# A nanobody against a bacterial response regulatory domain, mutation by mutation

The target is a response regulatory domain-containing protein from Bacteroidota; the sequence shown may be one domain of it.

Target sequence: MKKILIVDDEPNIVMSLEYTFKKNNFEVFIARDGQEALDILKNQLPDIIILDVMMPMVDGYSTLEQIKQEPRLENCKVIFLSAKNKEKDIEKGLSLGANLYITKPFSLKKLVEQAQELLN

Starting nanobody, numbered sequentially from its first residue: QVQLVESGGGSAQPGGSLRLSCAVSGSLSNIKSMGWFRQAPGKQRELVARIYAEDGKTNYADSVKGRFTISRDNGWNTVYLQSNSLKPEDSAVYYCNVADSSEGLSFFYAYWGQGTQVTVSS

Every structure here is a computed model, and every effect on binding is read from a structure prediction model's own interface score, not from a measurement.

## 1. Ser106→His/Phe107→Gly

Both mutations fall in CDR3 of the starting design, which serves as the first reference. Ser106 pairs backbone to backbone with the target's Thr103. Phe107 packs against the target's Leu100, Ile102, Lys110, Leu111 and Gln114.

Together, the mutations are predicted to impair binding severely, and the reference stays as it is. The model no longer places either residue reliably, so there are no new contacts to read. Glycine has no side chain to replace the phenyl ring, which probably matters, but the histidine's share can't be separated.

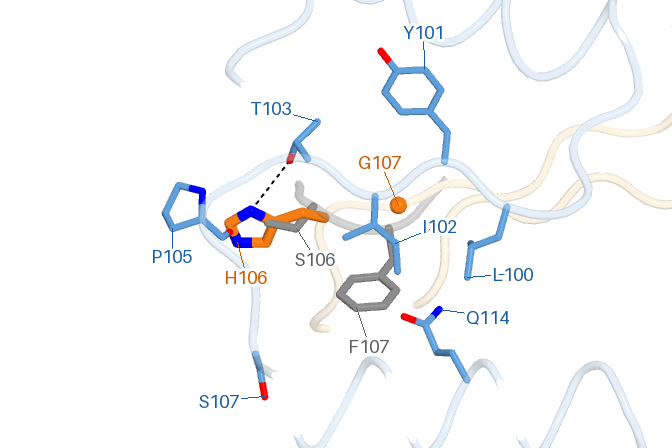
Close-up of Phe107→Gly/Ser106→His, with old side chains gray, new ones orange, and target residues including Leu100, Ile102, Thr103 and Gln114 in blue. The close-ups each come from a single predicted structure, whose polar contacts are dashed; the text goes by what most predictions agree on, which may be fewer bonds.

## 2. Ala110→Gly

Ala110, near the end of CDR3, packs its methyl group against the target's Leu94 and pairs backbone to backbone with the target's Asn99. The mutation removes only that methyl.

Binding is predicted to be impaired by this change, so alanine stays. The whole pose shifts: Gly110 keeps only slight contact with the target's Asn99 and Leu100. Elsewhere, Tyr52 loses its contacts with the target's Glu91, and Ser102 its hydrogen bond to the target's Lys110. A likely reason is that glycine gives up nonpolar contact and makes the loop more flexible.

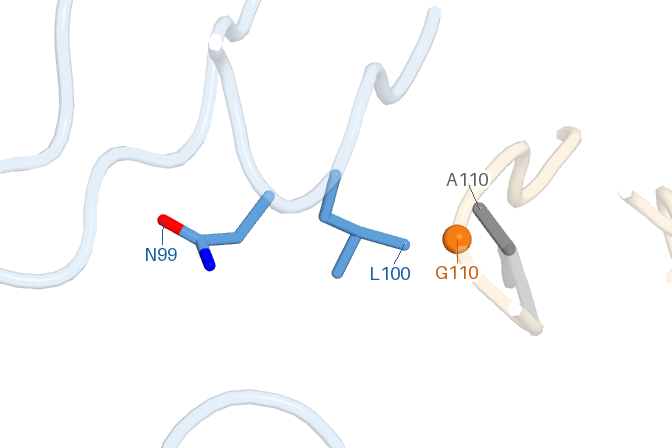
Close-up of Ala110→Gly, the old binder laid onto the new pose, with the target's Asn99 and Leu100 drawn.

## 3. Phe107→Trp

Here Phe107, with its broad contact to the target's Leu100, Ile102, Lys110, Leu111 and Gln114, is exchanged for the larger aromatic tryptophan.

The model predicts a large loss of binding, and the reference is unchanged. Trp107 has no dependable position in the new model. Since both side chains are aromatic, size is the plainest suspect: the site may not have room for the bulkier ring.

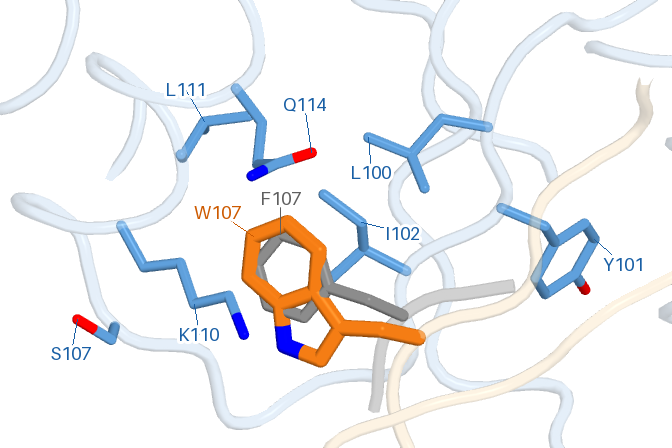
Close-up of Phe107→Trp, with the target's Leu100, Tyr101, Ile102, Ser107, Lys110, Leu111 and Gln114 drawn.

## 4. Leu105→Gln/Phe108→Val

Leu105 makes only slight contact with the target's Thr103. Phe108 does more: it packs against the target's Ile90 and pairs backbone to backbone with the target's Tyr101.

This pair is predicted to impair binding and is not kept. Gln105 still grazes Thr103, while Val108 holds the backbone pairing, stays on Ile90 and also reaches the target's Leu94. The contacts therefore don't account for the loss. Valine's smaller, non-aromatic surface may contribute, but so may the polar glutamine.

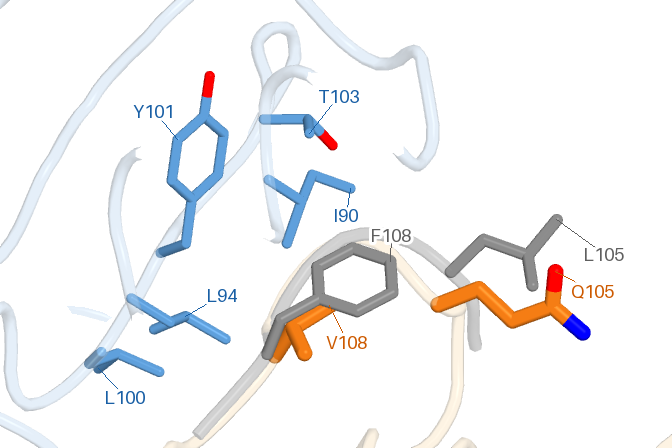
Close-up of Phe108→Val/Leu105→Gln, with the target's Ile90, Leu94, Leu100, Tyr101 and Thr103 drawn.

## 5. Phe107→Tyr/Ala110→Tyr

Phe107 still fills the same nonpolar patch, and Ala110 still sits against the target's Leu94 with its backbone paired to the target's Asn99. Tyrosine now replaces both.

Predicted binding falls sharply, and neither mutation is carried forward. The model gives no trustworthy placement for either tyrosine. The change at 110 is the larger one in size, from a methyl to a full ring, so crowding there is a reasonable guess, though the pair doesn't isolate it.

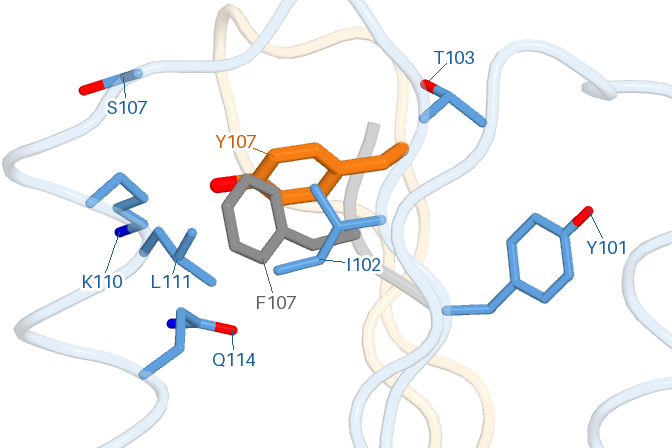
Close-up of Phe107→Tyr, with target residues including Ile102, Lys110, Leu111 and Gln114 drawn.

## 6. Ala99→Phe

Ala99 lies at the start of CDR3 and has no steady contact with the target. The mutation puts a large aromatic ring there.

It is predicted to improve binding, and Phe99 becomes part of the reference. The new ring packs against the target's Glu91, Leu94 and Ser95. The likely gain is added nonpolar contact, above all with Leu94, from a position that previously contributed none.

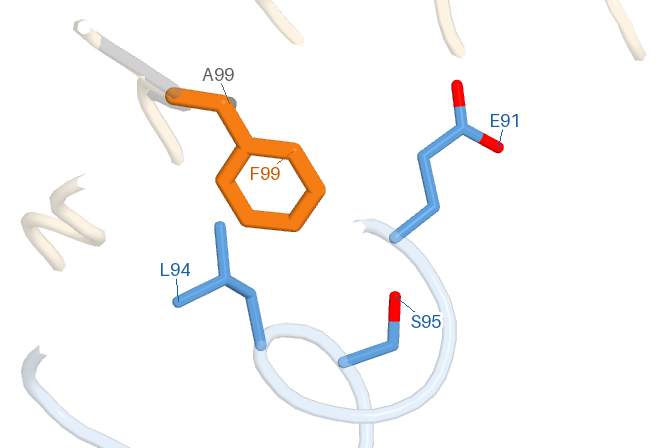
Close-up of Ala99→Phe, with the target's Glu91, Leu94 and Ser95 drawn.

## 7. Ser102→Tyr/Phe107→Ile

In the Phe99 reference, Ser102 hydrogen-bonds to the target's Lys110, and Phe107 keeps its wide nonpolar footprint. One mutation enlarges a small polar residue; the other trades a ring for a branched aliphatic chain.

Taken together, they are predicted to impair binding, and the reference stands. Tyr102 loses the bond to Lys110 and only brushes the target's Gln114, while Ile107 packs against Ile102 alone. Lost contact at both positions probably contributes, in unknown proportion.

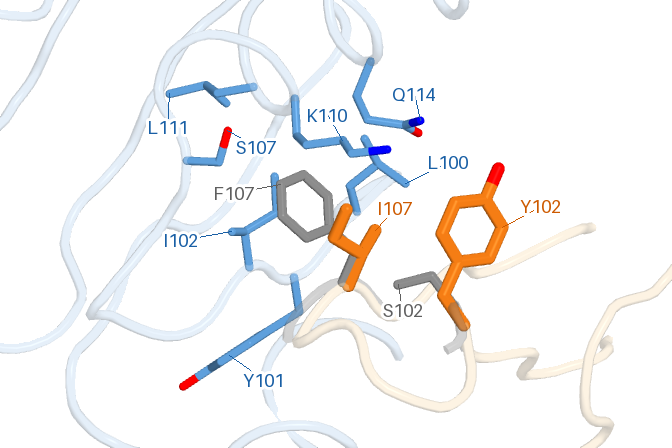
Close-up of Phe107→Ile/Ser102→Tyr, with target residues including Leu100, Ile102, Lys110 and Gln114 drawn.

## 8. Phe107→Asn/Phe108→Arg

Two neighboring rings are replaced by polar side chains. Phe107 covers the target's Leu100, Ile102, Lys110, Leu111 and Gln114; Phe108 sits on the target's Ile90, its backbone paired with Tyr101.

The predicted effect is a severe loss of binding, so both phenylalanines remain. Arg108 does form a salt bridge with the target's Glu87 and packs against Ile90 and Leu94, but Asn107 retains only Ile102. Tyr52 and Phe99 also lose their contacts with the target's Glu91. The new charge pair seemingly can't repay the lost nonpolar contact.

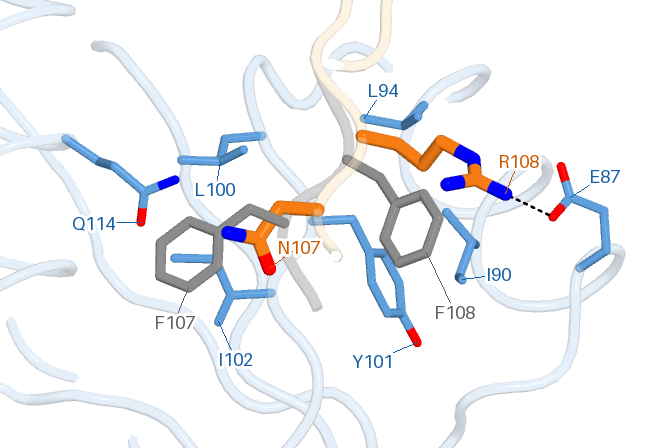
Close-up of Phe108→Arg/Phe107→Asn, with target residues including Glu87, Ile90, Leu94 and Ile102 drawn.

## 9. Phe108→Trp/Ala110→Gly

Phe108 again starts on the target's Ile90, and Ala110 on the target's Leu94. The first mutation enlarges an aromatic side chain; the second repeats the methyl removal of step 2, now with Phe99 present.

Predicted binding is essentially unchanged, and the reference is kept. Trp108 reaches the target's Glu87 as well as Ile90, and Gly110 keeps its backbone pairing with Asn99 but loses Leu94. The larger ring may be offsetting the missing methyl, though the pair alone can't prove it.

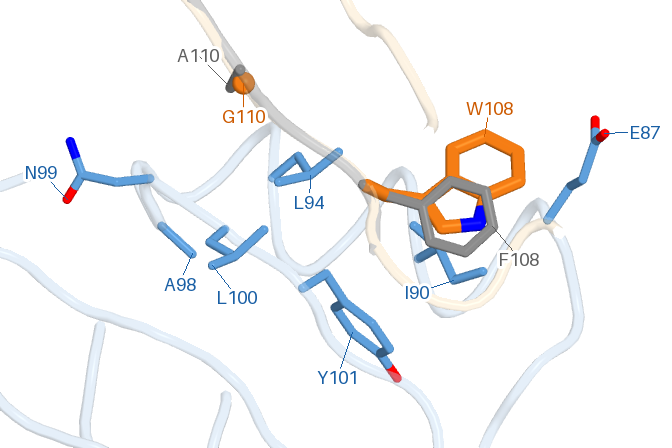
Close-up of Phe108→Trp/Ala110→Gly, with target residues including Glu87, Ile90, Leu94 and Asn99 drawn.

## 10. Phe108→Trp/Tyr109→Arg

Tryptophan returns at 108, this time with Ala110 intact. Beside it, Tyr109, which packs against the target's Leu100 and Gln114 and hydrogen-bonds to Gln114, becomes arginine.

The model expects this pair to improve binding, and both mutations join the reference. Trp108 now packs against the target's Glu87, Ile90 and Leu94, and Arg109 forms a salt bridge with the target's Glu117. Lys32 gains a salt bridge with Glu87 and Glu103 one with Lys110, while Arg50 loses its own with Glu91. Wider aromatic contact and better-matched charges both plausibly help; their shares are unresolved.

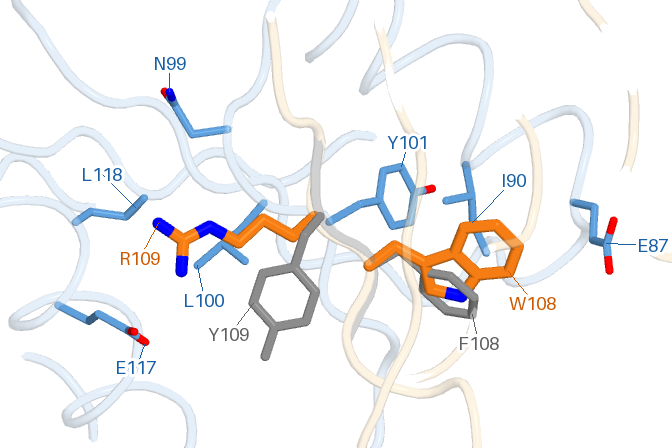
Close-up of Phe108→Trp/Tyr109→Arg, with target residues including Glu87, Ile90, Leu100 and Glu117 drawn.

## 11. Glu103→Gln/Ser106→Met

Glu103 forms a salt bridge with the target's Lys110 and packs against it. Ser106 hydrogen-bonds to the target's Thr103 through its backbone. The mutations remove a negative charge and add a longer nonpolar side chain.

Binding is predicted to be impaired, and the reference is retained. Gln103 has no lasting contact with the target, and Met106 keeps only part of the backbone bonding to Thr103. Losing the charge that complements Lys110 is a likely cause, with methionine's effect left open.

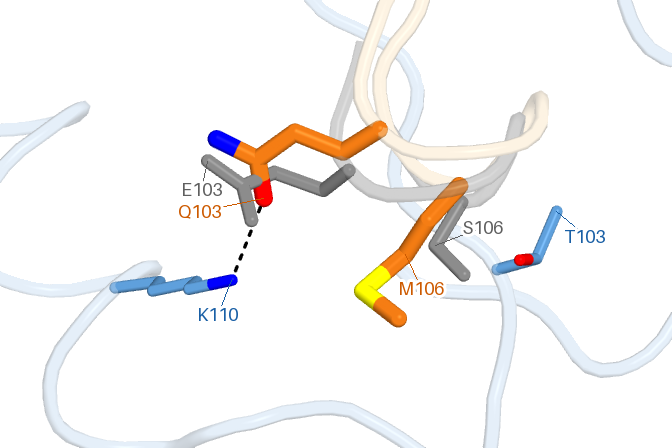
Close-up of Ser106→Met/Glu103→Gln, with the target's Thr103 and Lys110 drawn.

## 12. Asn30→Gly/Phe107→Ile

Asn30, in CDR1, has no steady contact with the target. Phe107 packs against the target's Ile102, Lys110, Leu111 and Gln114. Isoleucine was tried here in step 7, but beside Tyr102 and without Trp108 or Arg109.

This time the pair is predicted to improve binding, and both mutations are carried forward. Gly30 still touches nothing, and Ile107 packs against only Ile102 and Gln114. Arg109 loses its salt bridge with Glu117, but the binder's Glu54 no longer sits close to the like-charged Glu87. That eased repulsion may help; otherwise the contacts don't explain the gain.

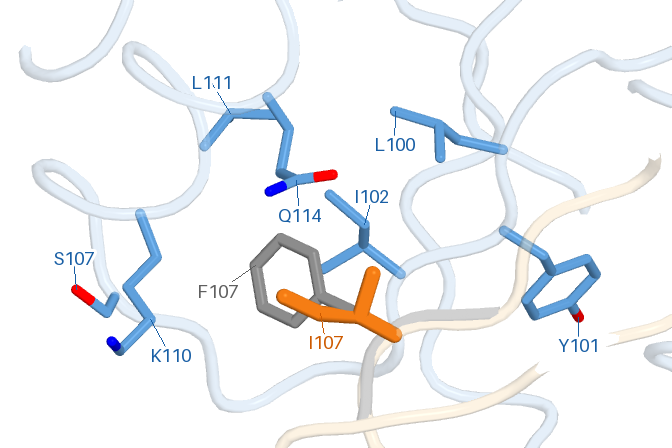
Close-up of Phe107→Ile, with target residues including Leu100, Ile102, Lys110, Leu111 and Gln114 drawn.

## 13. Phe99→Leu

Phe99, gained in step 6, packs against the target's Glu91, Leu94 and Ser95. Leucine keeps the nonpolar character but not the ring.

The model predicts that this impairs binding, so Phe99 stays. Leu99 still meets Glu91 and Leu94 but loses Ser95, and Glu54 again lies near the target's Glu87. The smaller, non-aromatic side chain probably covers too little of this surface.

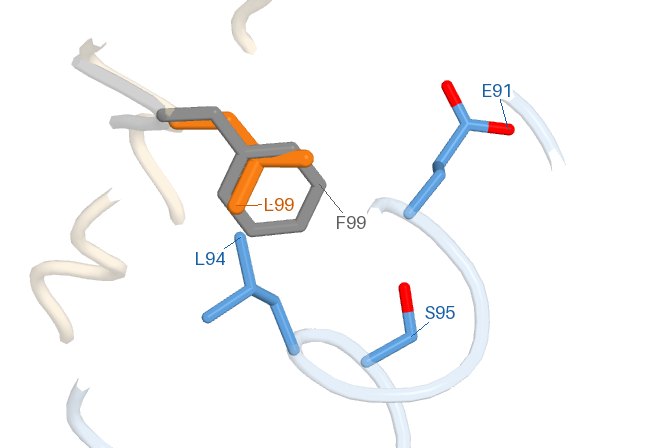
Close-up of Phe99→Leu, with the target's Glu91, Leu94 and Ser95 drawn.

## 14. Phe99→Tyr

The same phenylalanine, with the same three target neighbors, now becomes tyrosine: the ring stays and a hydroxyl is added.

No real change in binding is predicted, and the reference keeps Phe99. Tyr99 packs against the target's Glu91 and Leu94, and its side chain hydrogen-bonds to the backbone of Ser95. The new polar contact seems to balance the lost packing against Ser95.

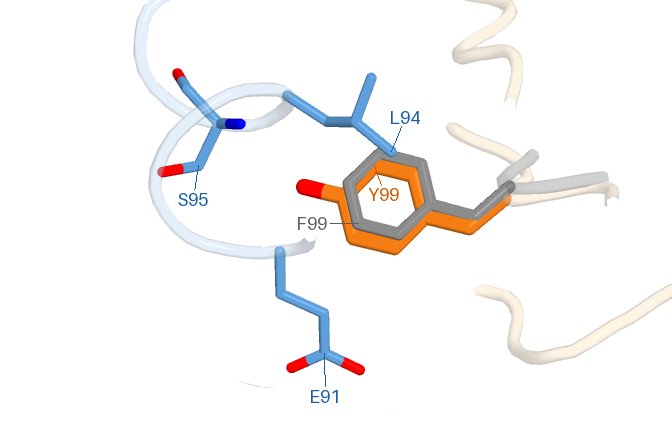
Close-up of Phe99→Tyr, with the target's Glu91, Leu94 and Ser95 drawn.

## 15. Trp108→Tyr/Ala110→Gly

Trp108 packs against the target's Glu87, Ile90 and Leu94, and Ala110 against Leu94. Both also pair with the target through their backbones. Each mutation makes the side chain smaller.

Binding is predicted to be strongly impaired, and the reference is untouched. Tyr108 keeps Ile90 but loses Glu87 and Leu94, and Gly110 loses Leu94 too, although both backbone pairings survive. Less nonpolar cover over Leu94 is the probable reason, with the two contributions inseparable.

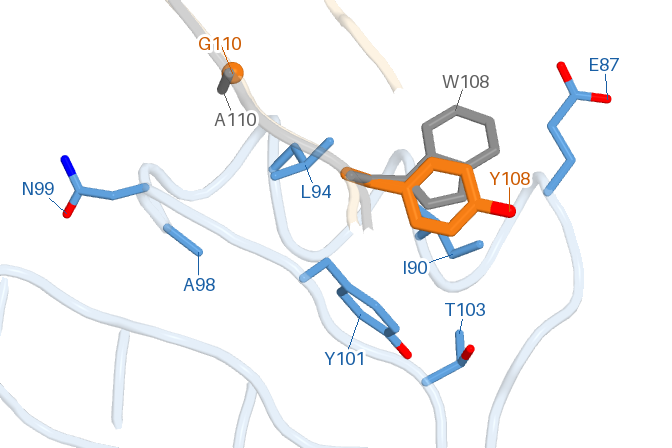
Close-up of Trp108→Tyr/Ala110→Gly, with target residues including Glu87, Ile90, Leu94 and Asn99 drawn.

## The final design

The best design is the reference from step 12, carrying Asn30→Gly, Ala99→Phe, Phe107→Ile, Phe108→Trp and Tyr109→Arg. It is predicted to bind far better than the starting nanobody.

Final sequence: QVQLVESGGGSAQPGGSLRLSCAVSGSLSGIKSMGWFRQAPGKQRELVARIYAEDGKTNYADSVKGRFTISRDNGWNTVYLQSNSLKPEDSAVYYCNVFDSSEGLSIWRAYWGQGTQVTVSS

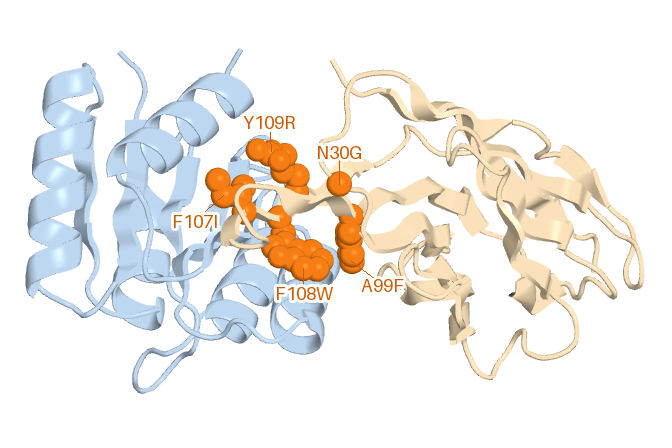
The whole final complex, with the target pale blue, the binder pale orange, and the side chains that differ from the start as orange spheres.

## What this target wants from a binder

The predictions favor a CDR3 that lays nonpolar side chains over the target's Ile90, Leu94 and Ile102 while its backbone pairs with Asn99, Tyr101 and Thr103.

Position 99 wants an aromatic ring: phenylalanine and tyrosine are predicted to be about equal, and leucine worse. Position 108 appears to favor tryptophan, which reaches Glu87, Ile90 and Leu94; valine, arginine and tyrosine appear only in pairs that lose. Position 107 suits a nonpolar side chain of moderate size. Isoleucine is in the best design, yet it also belongs to a losing pair, so its value may depend on its neighbors. Tryptophan there is predicted to be very harmful on its own.

At 110, small but not bare looks best. Alanine beats glycine in the one direct comparison, and tyrosine appears only in a pair that fails badly.

Charge should complement the target. Glu103 suits Lys110, and a basic residue at 109 is compatible with the best design, where it packs against Leu100 and hydrogen-bonds to Gln114. Near the target's Glu87 and Glu91, acidic side chains are best avoided. Still, arginine at 108, paired with asparagine at 107, suggests that a new salt bridge is a poor trade for lost nonpolar contact.